# Fitting a minibinder to a DUF3310 surface

The surface this binder covers is a helical face with a largely hydrophobic middle and several charged side chains along its rim. It belongs to a DUF3310 domain-containing protein from a marine sediment metagenome.

Target sequence: MISPDYYKHGGIEPIEYIKAQGWFPALACGNIVKYLTRYPYKNGIEDLEKAKTYLDWLIEYERKMENNN

Starting minibinder, 85 residues: MMTEEEIEEEVARIFRKNMKGVIEEAEKIKEKLEKILSGDLDPEETPKDVSEMLEDFIKAILKAMEKSMKEVREFLEEEEEEEEQ

The two are predicted to dock like this:
């Protein structure tokens, strides 16, 4: 059972703690590899843009972790 | 003597610390992709550039994982030795 009061007290949801613990970097890396690998076989430049999107997210994640340190 | 929670925190710290090399490589790839996507580089080189970026990124990930596994093993072995001695 999920209580409505979760989001009233900390401003930080459990998913953001999970991201801080490292799940998101692994997900982002997997997608970067996926789209760079696919680039010559499937969607060309579109896959490069997708890879860049995950690169941006990975770098932003790391900057947030450094500021919290 | 460390608690189980402190051990888990140290292991997580080791993995996070060793991701810095992956992030540095991600920054290099982002800069290169921005140039490729804006047309600042020779498009005939793009397939080669992407292949090199992919290889370098995978190597950075593998290096981070290998280093993390080694450091975790060394940390756990040092913890075990201190309890025995």
């Amino acid at each position: 059972m999920i209580s409505p009061d979760y989001y009233k007290h900390g401003g930080i949801e459990p998913i953001e703690y999970i991201k801080a613990q490292g799940w998101f970097p692994a997900l982002a890396c997997g997608n970067i590899v996926k789209y760079l690998t696919r680039y010559p076989y499937k969607n060309g430049i579109e896959d490069l843009e997708k890879a860049k999107t995950y690169l941006d997210w990975l770098i932003e994640y790391e900057r947030k972790m450094e500021n919290n340190n | 003597m460390m608690t189980e929670e402190e051990i888990e925190e140290e292991v997580a710290r080791i993995f996070r610390k060793n991701m810095k090399g992956v992030i540095e490589e991600a920054e290099k790839i982002k800069e290169k992709l921005e140039k490729i996507l804006s047309g600042d580089l020779d498009p005939e080189e793009t397939p080669k550039d992407v292949s090199e970026m992919l290889e370098d990124f995978i190597k950075a990930i593998l290096k981070a994982m290998e280093k993390s596994m080694k450091e975790v093993r060394e940390f756990l072995e040092e913890e075990e030795e201190e309890e025995e001695q």

Binder helix 1 runs along the target from M65 to L48, crossing I59, L55 and the acidic D56. Helix 2 covers the neighboring strip, from the target's Y39 past L36 and V33 to C29.

Every structure and binding outcome here is a computational prediction, with no measurement behind it. Mutations are always in the binder, and each variant is built on and compared with the best design so far, called the reference.

## Helix 1 and the target's L48 to I59 stretch

The variant with L to A at position 33 and T to N at position 46 is predicted to bind less strongly than the starting design. In helix 1, L33 lies against the target's L48 and K52, while alanine reaches only L48. In helix 2, N46 gives up threonine's contact with target Y39. Binder V50 also loses target L36 and L48, and new contacts along helix 1 apparently fail to compensate. Either mutation could be responsible.

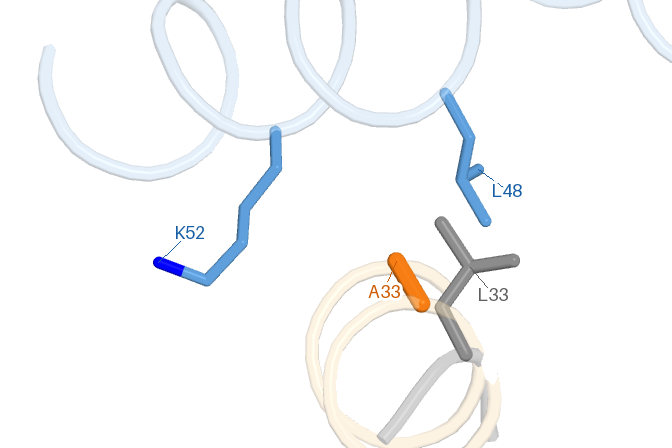
L to A at position 33 near target L48 and K52, with the old binder laid onto the new pose, the old side chain gray, the new one orange and target residues blue. Throughout, dashed lines are the polar contacts of just the one model drawn; the description keeps to bonds found in a majority of the models.

Between the reference and a variant with F to R at position 15 and E to R at position 27, the better predicted binder is the variant. Position 15 makes no lasting target contact either way, and position 27 stays against target I59. Binder L33 gains target L36 and A51, though other contacts lapse. Extra positive charge might suit the nearby acidic rim, but neither arginine forms a salt bridge, so the cause is uncertain. Both mutations carry forward.

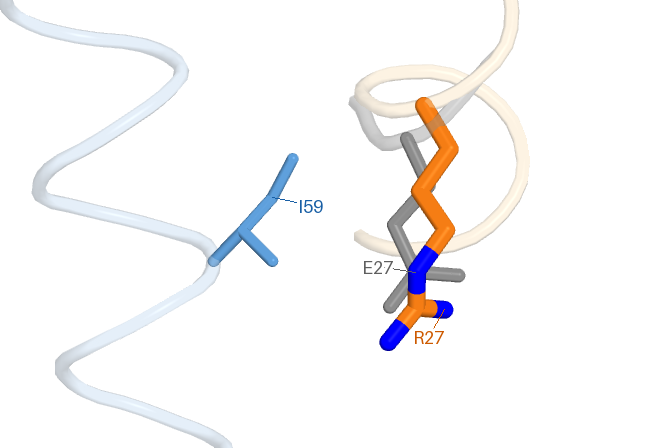
E to R at position 27, beside target I59.

If you change M to L at position 19 and I to L at position 29, predicted binding stays about where it is. L19 settles against the target's P25, which methionine only grazes, and L29 covers target L36 and L55 just as isoleucine does. These similar hydrophobic side chains seem to do similar work, and the reference stays.

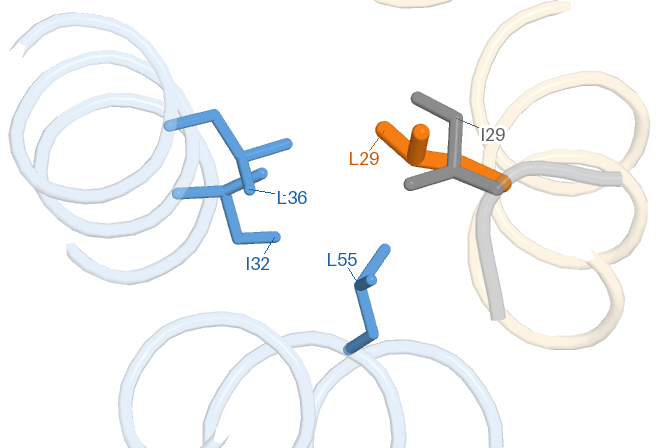
I to L at position 29, among target I32, L36 and L55.

A variant with L to N at position 37 and P to W at position 47 is predicted to fall far short of the reference. Binder L37 nestles among the target's I45, E49 and K52, whereas asparagine only brushes the latter two. Even charged residues offer carbon stems to lean on, which a short polar side chain may use poorly. W47 keeps proline's contact with target Y39 and adds P40, but the bulky ring could carry a cost of its own.

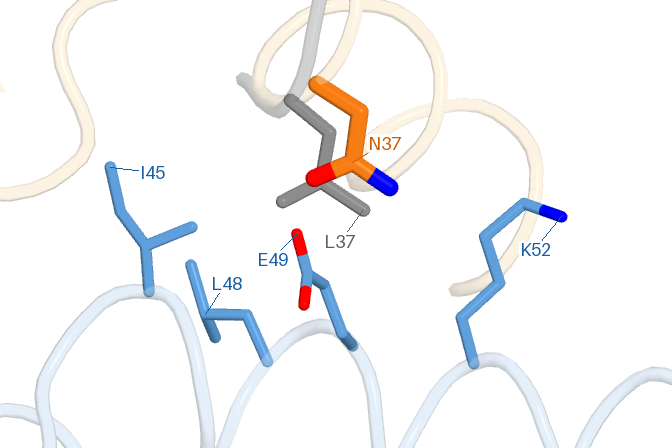
L to N at position 37, with target I45, L48, E49 and K52.

## Facing the target's C29, I59 and L36

With V to W at position 22 and V to E at position 50, predicted binding comes out far weaker than for the reference. The variant has no reliable placement on the target, so its contacts are unknown. Binder V22 sits lightly against target C29 and L58, and V50 rests on target L36 and Y39. Tryptophan may crowd the first site, and glutamate may bring an unpartnered charge to the second.

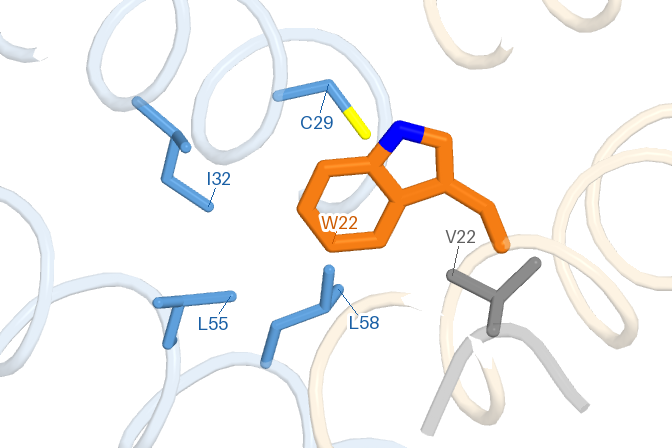
V to W at position 22, with target C29, I32, L55 and L58.

The variant with A to R at position 26 and V to R at position 50 is expected to bind far less strongly. Again no trustworthy complex emerges. Binder A26 lies against target I59, and an alanine in direct contact often means there is little spare room. Both mutations put a long, charged side chain where a small nonpolar one meets the target, so the blame cannot be divided.

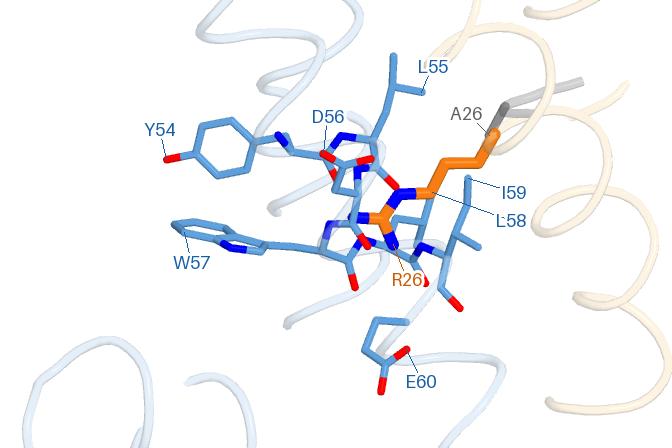
A to R at position 26, with the variant laid onto the earlier design's pose beside target residues Y54 through E60.

Of the reference and a variant with R to G at position 27 and L to V at position 54, neither is the clearly better predicted binder. Glycine all but lets go of target I59. Valine keeps target L36 but drops leucine's contacts with V33 and T37. The lost packing appears dispensable, which also casts doubt on R27 as the source of the earlier gain. The reference is unchanged.

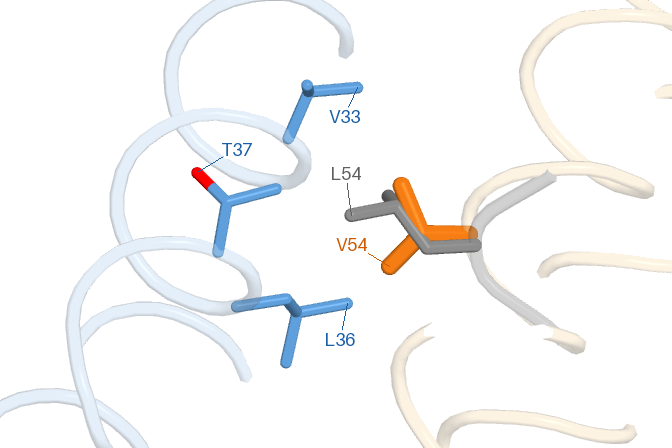
L to V at position 54, facing target V33, L36 and T37.

If you change V to M at position 22 and A to E at position 26, predicted binding drops sharply. The binder finds no convincing position on the target. Both side chains grow, near target L58 and I59 respectively, and one gains a charge. Together with the tryptophan and arginine variants, this suggests that helix 1 needs small residues here, although neither position is tested alone.

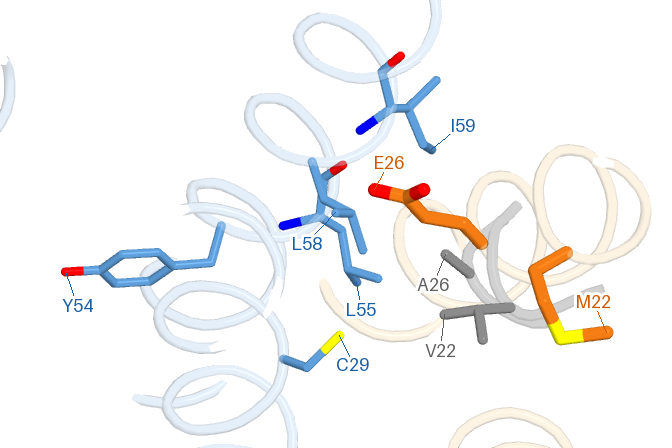
A to E at position 26 and V to M at position 22, with the variant laid onto the earlier design's pose near target C29, Y54, L55, L58 and I59.

## Around the target's D56, P40 and T37

A variant with K to R at position 30 and P to R at position 47 is predicted to outperform the reference. R30 keeps lysine's salt bridge to target D56 and also lies along K52, L55 and I59. Arginine's long stem and flat charged tip plausibly suit a spot where an acid borders hydrophobic residues. R47 trades target Y39 for P40 and hydrogen bonds to Y41. Either could supply the gain, and both enter the reference.

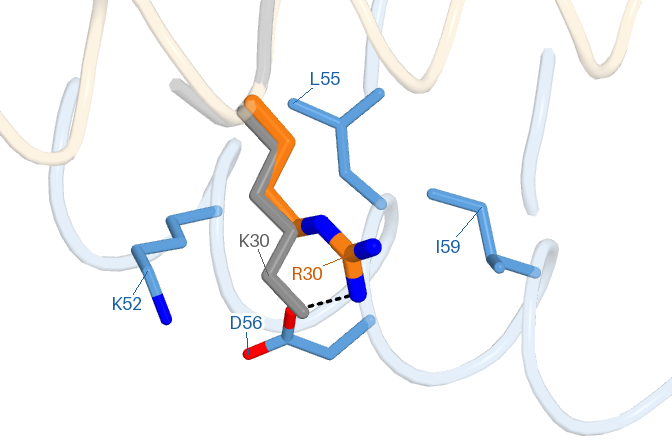
K to R at position 30, with target K52, L55, D56 and I59.

With I to R at position 23 and V to T at position 50, modelled binding comes out weaker. R23 forms a salt bridge with target E62 but loses isoleucine's contact with L58. T50, close to valine in shape but more polar, only skims target Y39. Binder L37 also slips off target L48. The new charge pair seems too little to repay the lost hydrophobic packing.

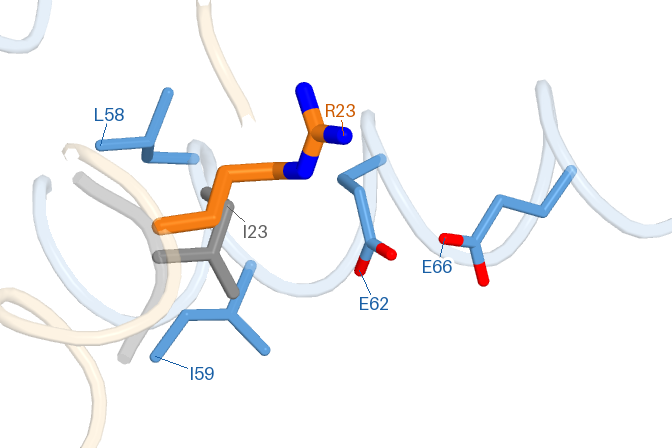
I to R at position 23, near target L58, I59, E62 and E66.

The variant with R to F at position 47 and F to M at position 57 is predicted to bind much less strongly. F47 touches target Y39 and P40 but lacks the hydrogen bond to Y41. In helix 2, F57 spans the target's C29, I32 and V33, while methionine retains only I32. A flexible chain may be a poor substitute for a broad ring on this patch. Position 47 is suspect too, since the tryptophan variant also fares badly.

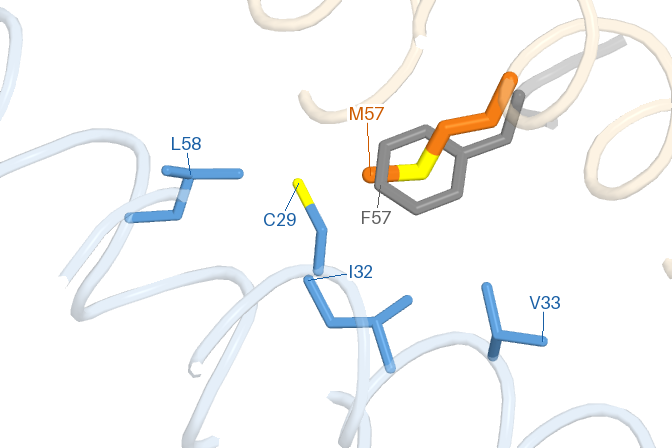
F to M at position 57, with target C29, I32, V33 and L58.

Between the reference and a variant with R to L at position 16, L to N at position 54 and M to E at position 69, predictions favor the variant. L16 touches target M65 as arginine does, perhaps making a more natural partner for that nonpolar side chain. N54 keeps target L36, releases V33 and hydrogen bonds to T37. Position 69 stays clear of the target, while binder F57 gains target L58. No single mutation can claim the credit, and all three carry forward.

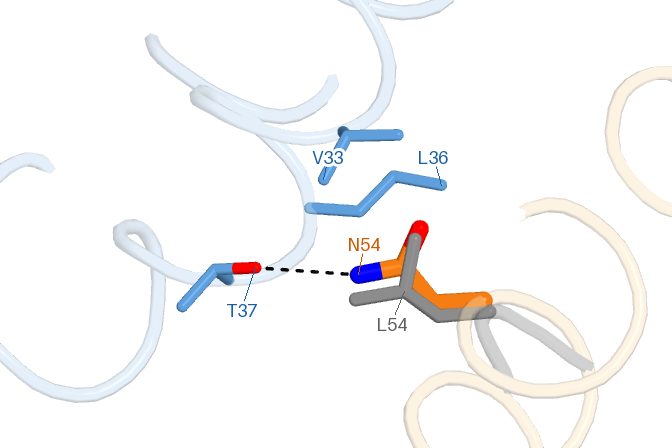
L to N at position 54, facing target V33, L36 and T37.

If you change R to K at position 30 and L to R at position 37, expected binding falls steeply. K30 holds the salt bridge to target D56 but loses L55 and I59. R37 pairs with target E49, yet abandons I45 and L48 and brings its positive charge close to K52. As in the asparagine variant, removing L37 accompanies a large predicted loss, which suggests that this pocket wants hydrophobic filling.

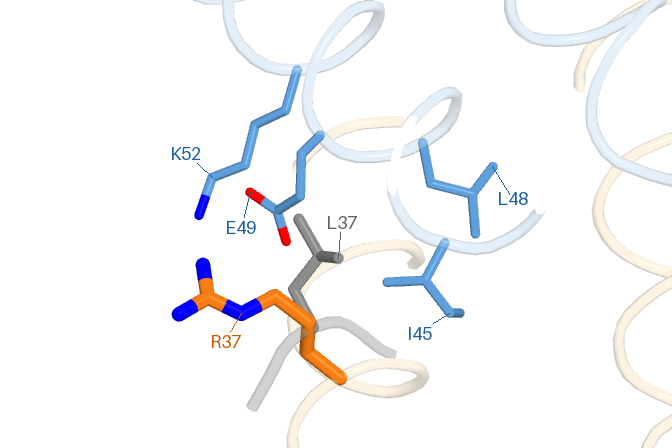
L to R at position 37, with target I45, L48, E49 and K52.

A variant with I to L at position 36, V to L at position 50 and F to A at position 57 is predicted to trail the reference badly. It yields no dependable pose. In the reference, binder I36 touches target L48, V50 touches Y39, and F57 covers C29, I32, V33 and L58. Losing the ring is the most obvious suspect, though the leucines could also fit poorly.

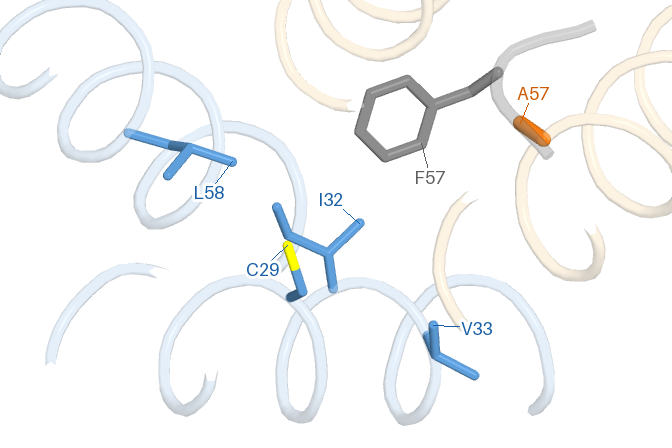
F to A at position 57, with target C29, I32, V33 and L58.

## Beside the target's E62 and C29

With E to A at position 10, M to L at position 19 and I to F at position 23, predicted binding comes out about equal to the reference. Position 10 is away from the interface, and L19 meets target P25 as methionine does. F23 keeps target L58 and E62 and reaches Y61 as well, with no evident benefit. The reference stays.

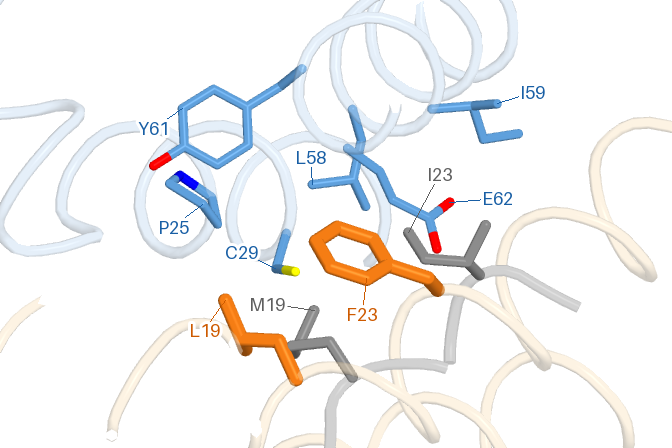
I to F at position 23 and M to L at position 19, with target P25, C29, L58, I59, Y61 and E62.

The variant with I to F at position 23 and D to E at position 56 is expected to bind about as strongly as the reference. The ring again adds target Y61, and neither acid at binder position 56 engages the target. With so mild a partner mutation, phenylalanine looks tolerated but no more useful than isoleucine, and the variant is set aside.

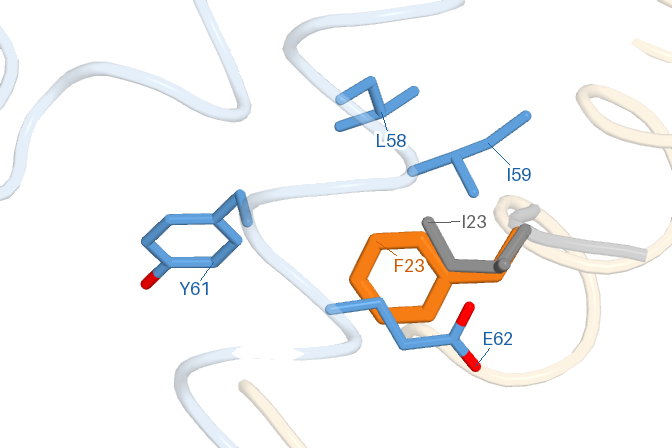
I to F at position 23, beside target L58, I59, Y61 and E62.

Compare the reference with a variant carrying I to F at position 23, N to L at position 54 and I to T at position 61, and neither is predicted to lead. F23 sits as before, and T61 keeps target C29. L54 exchanges the hydrogen bond to target T37 for packing against V33 and T37. That bond therefore seems optional, and the earlier gain may owe more to position 16 or 69. Nothing carries forward.

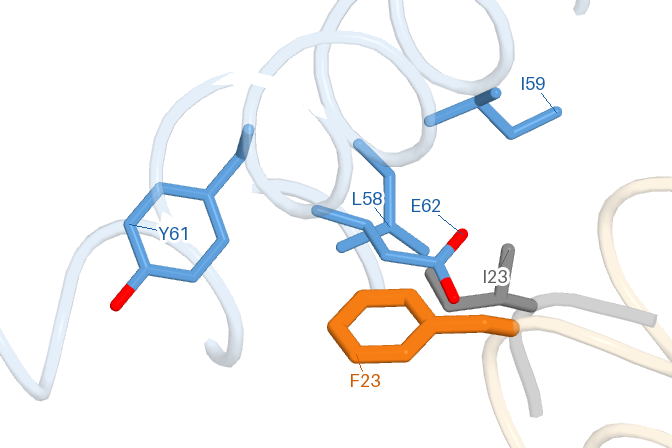
I to F at position 23, with target L58, I59, Y61 and E62.

If you change E to S at position 8 and I to S at position 61, predicted binding holds roughly steady. Position 8 has no regular contact with the target. S61 scarcely reaches target C29, which isoleucine lies against, while binder I23 gains target I59 and L37 loses L48. As with threonine, a smaller polar residue appears acceptable at position 61. The reference stands.

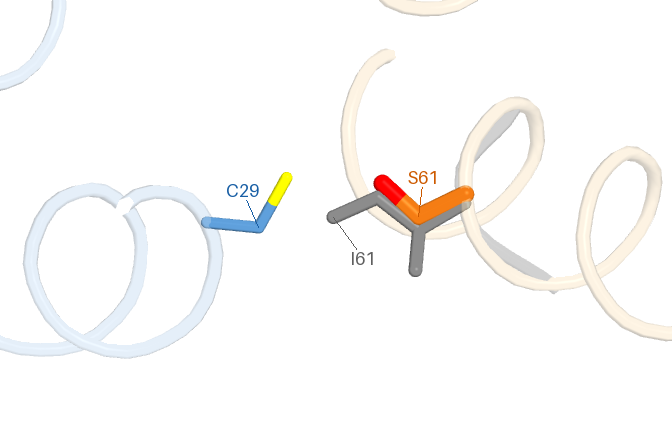
I to S at position 61 beside target C29, with the old binder laid onto the new pose.

A variant with I to F at position 23 and M to F at position 65 is predicted to match the reference. F23 once more lies against target L58, Y61 and E62, and neither side chain at binder position 65 makes persistent contact with the target. Binder E34 no longer sits close to the like-charged target D56, but this brings no clear advantage, and the reference stays.

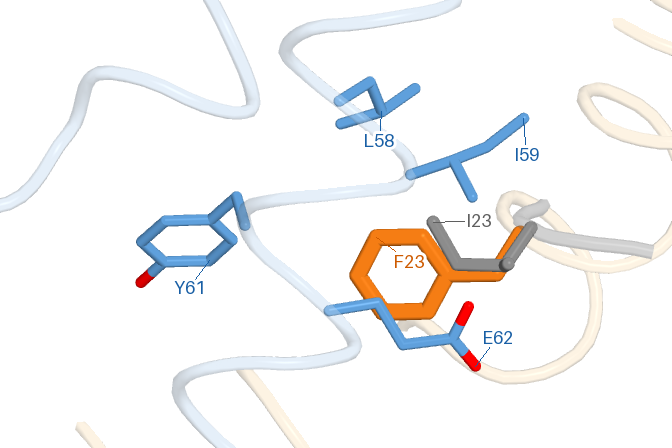
I to F at position 23, near target L58, I59, Y61 and E62.

## What the target wants

The best design overall carries R at positions 15, 27, 30 and 47, L at 16, N at 54 and E at 69. It has a confidently modelled interface and is predicted to bind far better than the starting design.

Final sequence: MMTEEEIEEEVARIRLKNMKGVIEEARKIREKLEKILSGDLDPEETRKDVSEMNEDFIKAILKAMEKSEKEVREFLEEEEEEEEQ

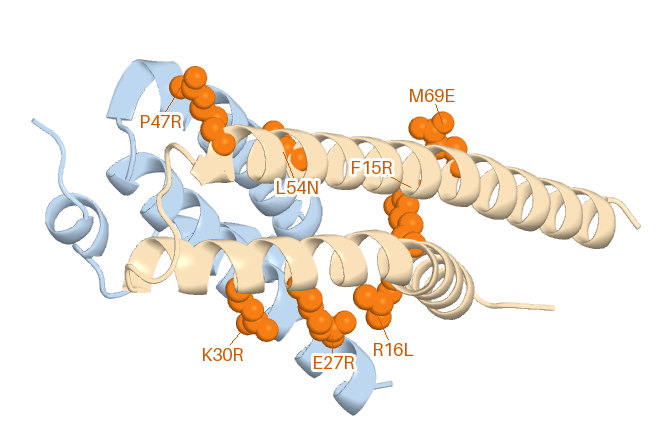
The whole final complex, with the target pale blue, the binder pale orange and the side chains that differ from the start as orange spheres.

Because mutations come in groups, the lessons for single positions are inferences. The predictions favor a hydrophobic core: binder L33 over target L36, A51 and K52, binder L37 among target I45, L48, E49 and K52, and the ring of binder F57 across target C29, I32, V33 and L58. They also favor keeping V22, A26 and V50 small and nonpolar, since every variant that enlarges one loses a reliable pose.

At the rim, the predictions favor arginine at binder position 30, where it pairs with target D56 while covering L55 and I59, and at position 47, beside target P40. Position 23 accepts isoleucine or phenylalanine against target L58, and positions 19, 27, 29, 54 and 61 tolerate the alternatives tried.

The things to avoid, by these predictions, are bulk or charge at positions 22, 26 and 50, smaller side chains at 33 and 57, polar ones at 37, possibly aromatics at 47, and any salt bridge gained at the expense of hydrophobic packing.